Designing a minibinder against V-type ATP synthase subunit E

The target is V-type ATP synthase subunit E from unclassified Methanoregulaceae.

Target sequence: MPESFHRDAITRLLTEAKQQIPGGIVRVNQRDKALLERILAEKPEFKAFSTGKDAEIDGGVIVESMDGTLQLDYSYRTFLDMIWESGLKDASDLLFG

Starting binder sequence: QITEEEKEEIFIEAIEAWLKIEEEMEKLKKSDKSDDEERREIKKELAEAIEEFEQLFEYLKRD

All structures and outcomes here are computed predictions, not measurements, and real binding may differ.

1. What happens with leucine in place of Phe53? In the starting design, the first incumbent, this ring on the binder's second helix rests against the target's Leu80, Ile83 and Leu88. Result: Predicted affinity is lower, and the incumbent stays. The mutant cannot be placed reliably on the target, so its contacts are unknown. Leucine may be too small to cover this hydrophobic patch.

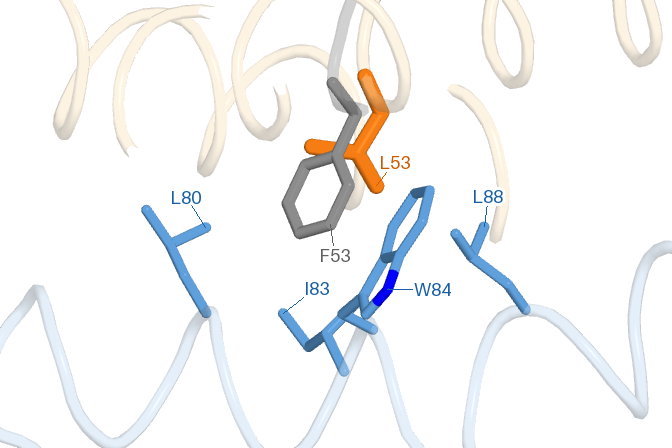
Leucine (orange) in place of the binder's Phe53 (gray), with target residues Leu80, Ile83, Trp84 and Leu88 in blue. Here and below, any dashes link polar atoms that lie close in one sampled model; the text follows the consensus of the predictions, so the two can differ.

2. How does the binder fare with glutamine in place of Lys29, a first-helix residue that touches the target's Leu94? Result: Predicted affinity is about the same, and the mutation is not kept. Glutamine still meets Leu94, which suggests that this contact needs no positive charge. Elsewhere, binder Ile15 picks up target Phe79, while binder Glu9 loses target Met1.

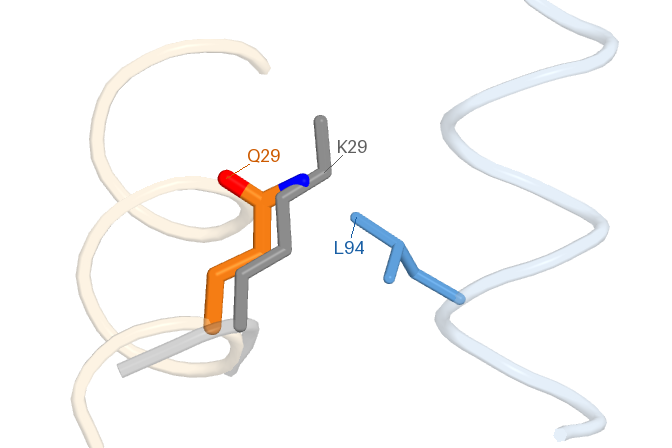
Glutamine in place of the binder's Lys29, with target Leu94.

3. What comes of aspartate in place of Glu54, which lies on the binder's second helix against the target's Trp84? Result: The mutation lowers predicted affinity and is dropped. Aspartate keeps both the charge and the contact with Trp84, so the contacts do not explain the loss.

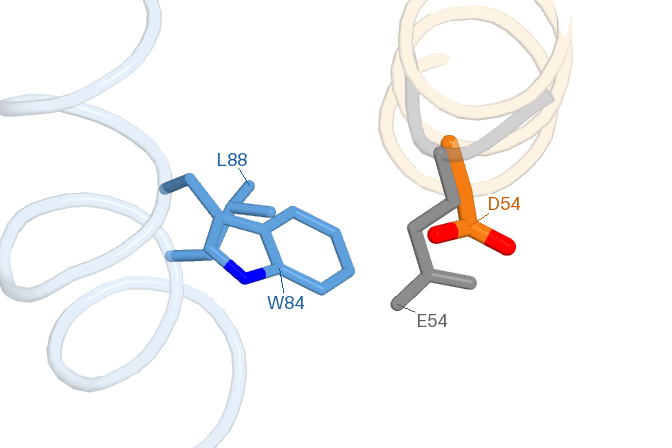
Aspartate in place of the binder's Glu54, with target Trp84 and Leu88.

4. What does histidine do in place of Glu8? This first-helix glutamate forms hydrogen bonds with the target's His6 and Asn29 and a salt bridge with Arg31. It also touches Asp58, Gly59 and Tyr76, and sits near the like charge of Asp32. Result: Predicted affinity is lower, so Glu8 stays. Histidine touches target Arg31 and hydrogen-bonds to Asp32 and the backbone of Asp58, while binder Lys7 loses its packing against Asp58. The new bonds probably fail to make up for the salt bridge and the original hydrogen bonds.

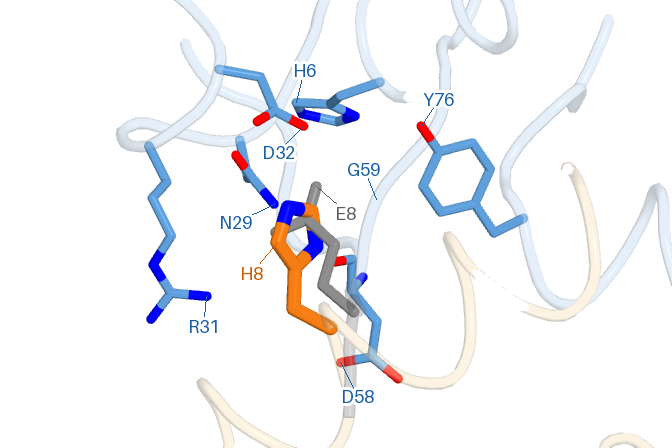
Histidine in place of the binder's Glu8, with target residues including His6, Asn29, Arg31, Asp32 and Asp58.

5. What follows from valine in place of Ala14, whose methyl group on the first helix meets the target's Leu80? Result: The incumbent holds, as the mutant's predicted affinity is lower. No dependable bound arrangement emerges. The branched side chain may crowd Leu80, and valine also favors a helix less than alanine does.

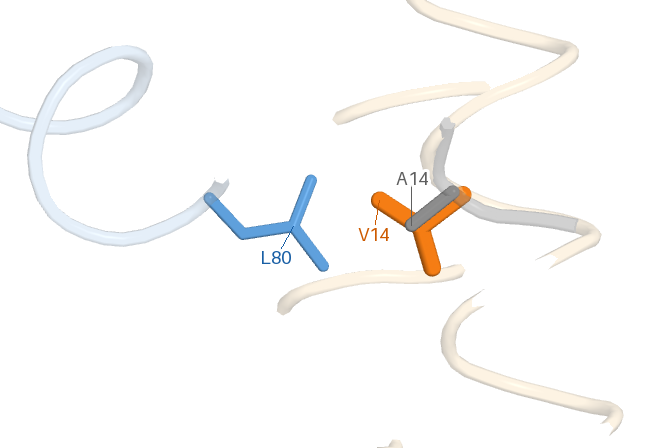
Valine in place of the binder's Ala14, with target Leu80.

6. What about methionine in place of Phe53, the ring lying against the target's Leu80, Ile83 and Leu88? Result: Predicted affinity is lower, and phenylalanine remains. The modelled complex is too uncertain to show new contacts. Since leucine and methionine both fall short, the patch seems to prefer a broad, rigid ring to hydrophobicity alone.

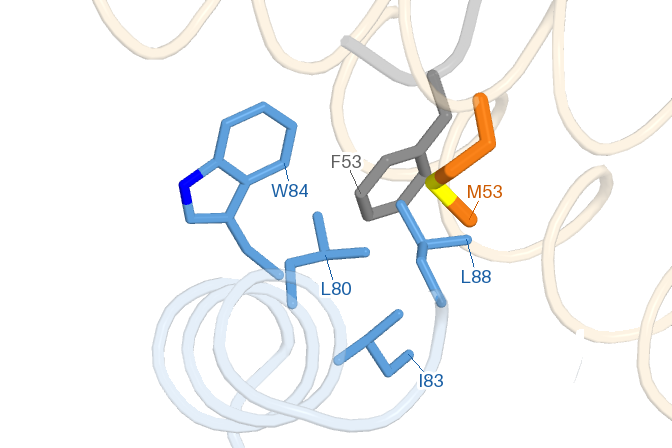
Methionine in place of the binder's Phe53, with target Leu80, Ile83, Trp84 and Leu88.

7. What is the effect of proline in place of Leu46, a second-helix residue in contact with the target's Leu95? Result: This step gives lower predicted affinity and is discarded. The binder's position on the target is uncertain. Proline lacks the backbone hydrogen that a helix uses for bonding, so it probably distorts the helix as well as removing the leucine side chain.

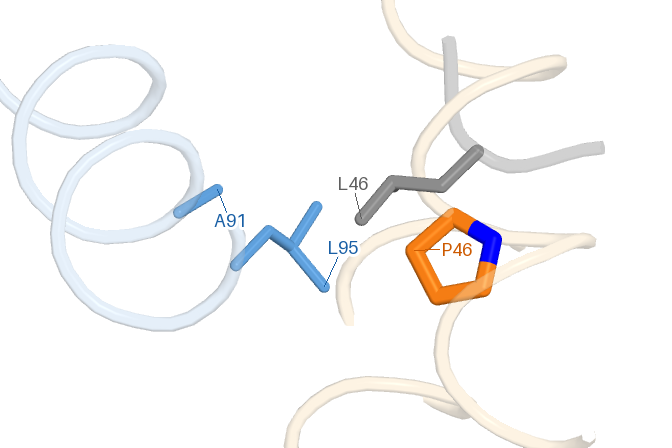
Proline in place of the binder's Leu46, with target Ala91 and Leu95.

8. How does the binder fare with asparagine in place of Glu16, which leans from the first helix onto the target's Phe5? Result: Predicted affinity is much higher, and this design becomes the incumbent. Asn16 keeps the Phe5 contact and adds a hydrogen bond to its backbone. Binder Ile15 now reaches target Ala9 and binder Leu19 reaches target Asp8, although binder Glu8 loses its bond to target His6. An amide can donate a hydrogen bond where a carboxylate cannot, and that, with the loss of a negative charge near target Asp8, may let the helices settle together.

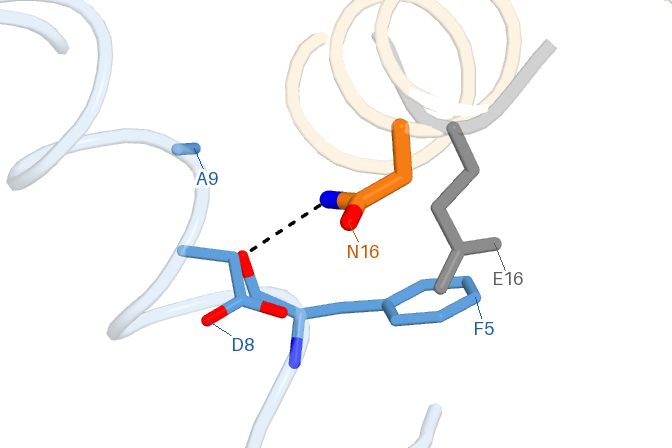
Asparagine in place of the binder's Glu16, with target Phe5, Asp8 and Ala9.

9. What happens with valine in place of Glu8? In the new incumbent, this glutamate bonds with the target's Asn29 and Arg31, touches Asp58, Gly59 and Tyr76, and remains near Asp32. Result: Predicted affinity is much lower, and Glu8 is retained. Valine touches only target Asp58. Binder Glu4 and Lys7 lose their salt bridges to target Arg31 and Asp58 respectively, binder Glu5 parts from Arg31, and binder Glu22 comes near the like charge of the target's Glu16. Glu8 appears to anchor a polar network that neither valine nor histidine can reproduce.

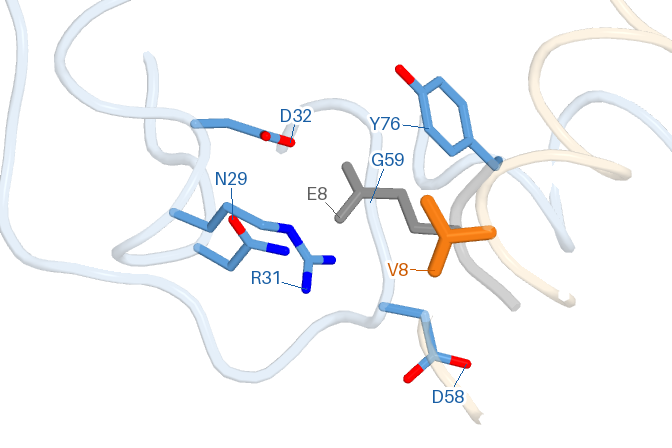
Valine in place of the binder's Glu8, with target residues including Asn29, Arg31, Asp58 and Tyr76.

10. What does valine do in place of Ile12, which sits on the first helix among the target's Met1, Phe5, His6 and Tyr76? Result: The mutant has higher predicted affinity, so Val12 joins Asn16 in the incumbent. Valine touches the same residues, leaving the gain unexplained by contacts. A slightly smaller side chain may simply fit more comfortably.

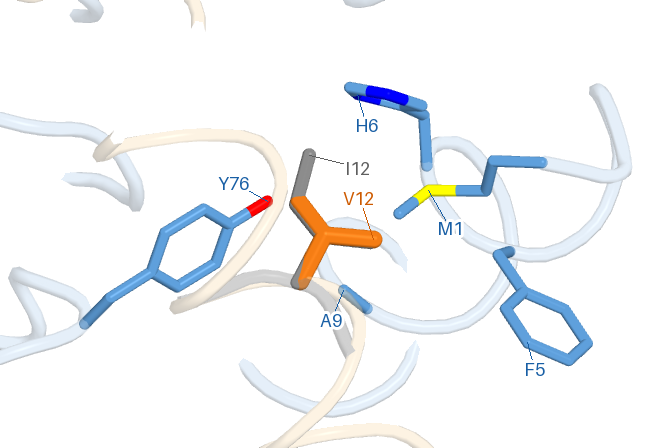
Valine in place of the binder's Ile12, with target Met1, Phe5, His6, Ala9 and Tyr76.

11. What comes of aspartate in place of Glu9? In the incumbent, this first-helix residue touches the target's Met1 and hydrogen-bonds to His6. Result: Predicted affinity is essentially unchanged, and the incumbent stands. Aspartate preserves both interactions, so either length of acid seems to serve.

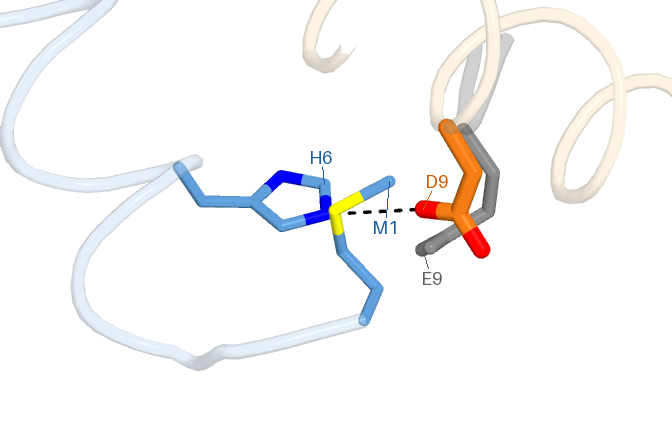
Aspartate in place of the binder's Glu9, with target Met1 and His6.

12. What follows from tyrosine in place of Val12, now surrounded by the target's Met1, Phe5, His6 and Tyr76? Result: Valine stays, because predicted affinity is far lower with tyrosine. The ring touches target His6 and Tyr76 and hydrogen-bonds to His6, but gives up Met1 and Phe5. Binder Glu8 loses its bond to target Asn29 and its contact with Asp58, and binder Glu5 leaves target Arg31, while binder Phe57 gains target Asp81. The bulk probably displaces this end of the helix, consistent with valine outdoing isoleucine.

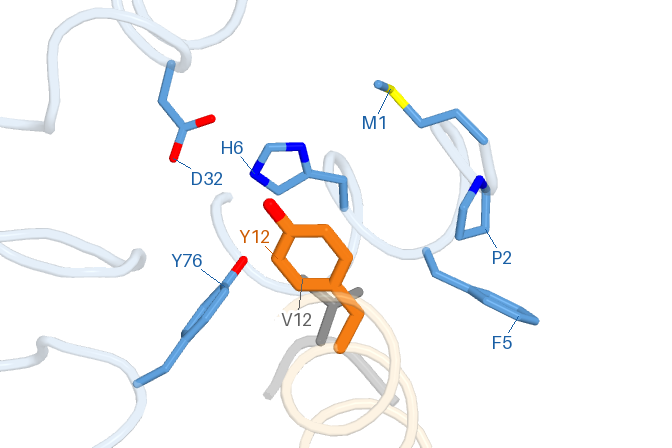
Tyrosine in place of the binder's Val12, with target residues including Met1, Phe5, His6 and Tyr76.

13. What is the effect of tyrosine in place of Ile50, a second-helix residue that touches the target's Ala91? Result: Predicted affinity is higher, and Tyr50 is carried forward with Val12 and Asn16. Tyrosine trades Ala91 for the target's Leu88, Ser92, Leu95 and Phe96. Binder Trp18 exchanges target Gly87 for Arg12 and Phe79, and binder Ile21 gains target Leu88, while binder Ile15 and Lys29 lose target Phe79 and Leu94 respectively. The ring likely helps by covering a mostly hydrophobic surface beyond isoleucine's reach.

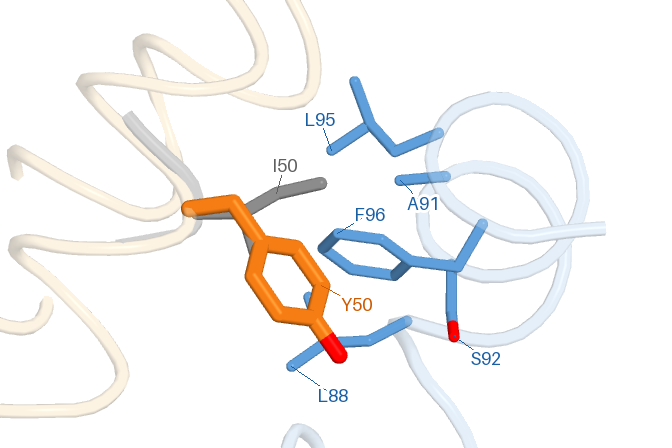
Tyrosine in place of the binder's Ile50, with target Leu88, Ala91, Ser92, Leu95 and Phe96.

14. With Tyr50 present, what does aspartate do in place of Glu9, which still touches the target's Met1 and hydrogen-bonds to His6? Result: There is again little change in predicted affinity, and Glu9 remains. Both interactions survive, supporting the idea that side-chain length matters little between these acids.

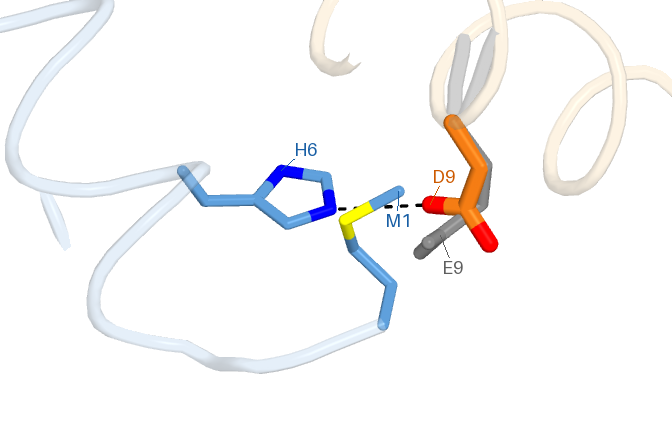
Aspartate in place of the binder's Glu9, shown with the target's Met1 and His6.

15. What happens with serine in place of Glu5, which lies early in the first helix against the target's Arg31? Result: Predicted affinity stays about level, and the mutation is not adopted. Serine only grazes Arg31, suggesting that this particular contact contributes little.

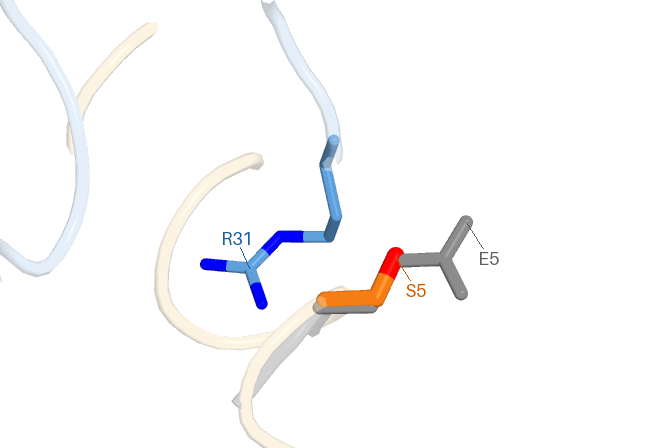
Serine in place of the binder's Glu5, with target Arg31.

16. How does the binder fare with arginine in place of Glu5, reversing the charge that rests against the target's Arg31? Result: The incumbent stays, with predicted affinity about the same for the mutant. The new arginine still lies against Arg31. Negative, neutral and positive side chains all perform similarly here, so charge at this position appears unimportant.

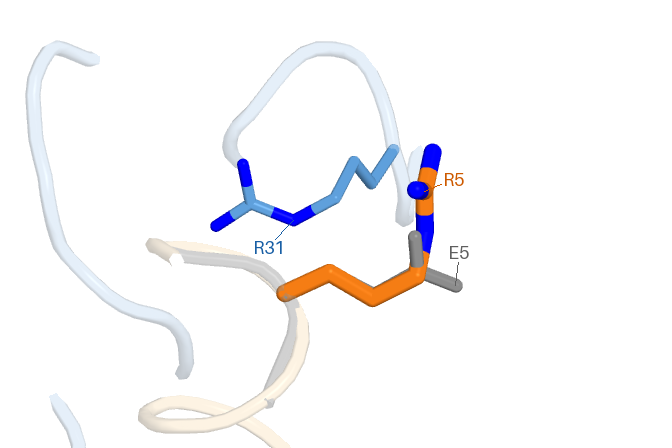
Arginine in place of the binder's Glu5, with target Arg31.

The best design overall is the incumbent from step 13, with valine in place of Ile12, asparagine in place of Glu16 and tyrosine in place of Ile50. Its predicted affinity is much higher than that of the starting design, and its interface is modelled with confidence.

Final binder sequence: QITEEEKEEIFVEAINAWLKIEEEMEKLKKSDKSDDEERREIKKELAEAYEEFEQLFEYLKRD

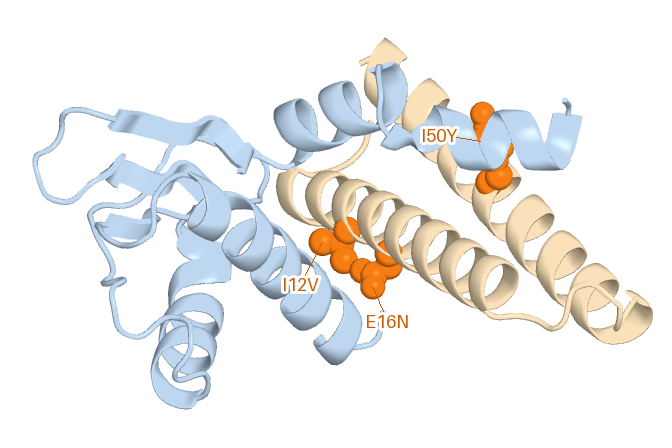
The whole final complex, with the target pale blue, the binder pale orange and the side chains that differ from the start as orange spheres.

On the binder's first helix, the predictions favor glutamate at position 8, bonding with the target's Asn29 and Arg31. They favor a compact hydrophobic residue, valine, at position 12 among target Met1, Phe5, His6 and Tyr76. At position 14 they prefer a small alanine against target Leu80, and at position 16 a neutral asparagine that hydrogen-bonds to the backbone of target Phe5. Binder Phe11, Ile15, Trp18 and Glu22 also line the modelled interface, but no mutation tests them.

On the second helix, the predictions favor aromatic rings: tyrosine at position 50, reaching target Leu88, Leu95 and Phe96, and phenylalanine at position 53, over target Leu80, Ile83, Trp84 and Leu88. They also support keeping Leu46 against target Leu95 and Glu54 against target Trp84.

Binder positions 5, 9 and 29 tolerate the mutations tried, without a clear gain. For higher predicted affinity, avoid histidine or valine at position 8, a bulky ring at 12, valine at 14, proline at 46, leucine or methionine at 53, and the shorter acid at 54.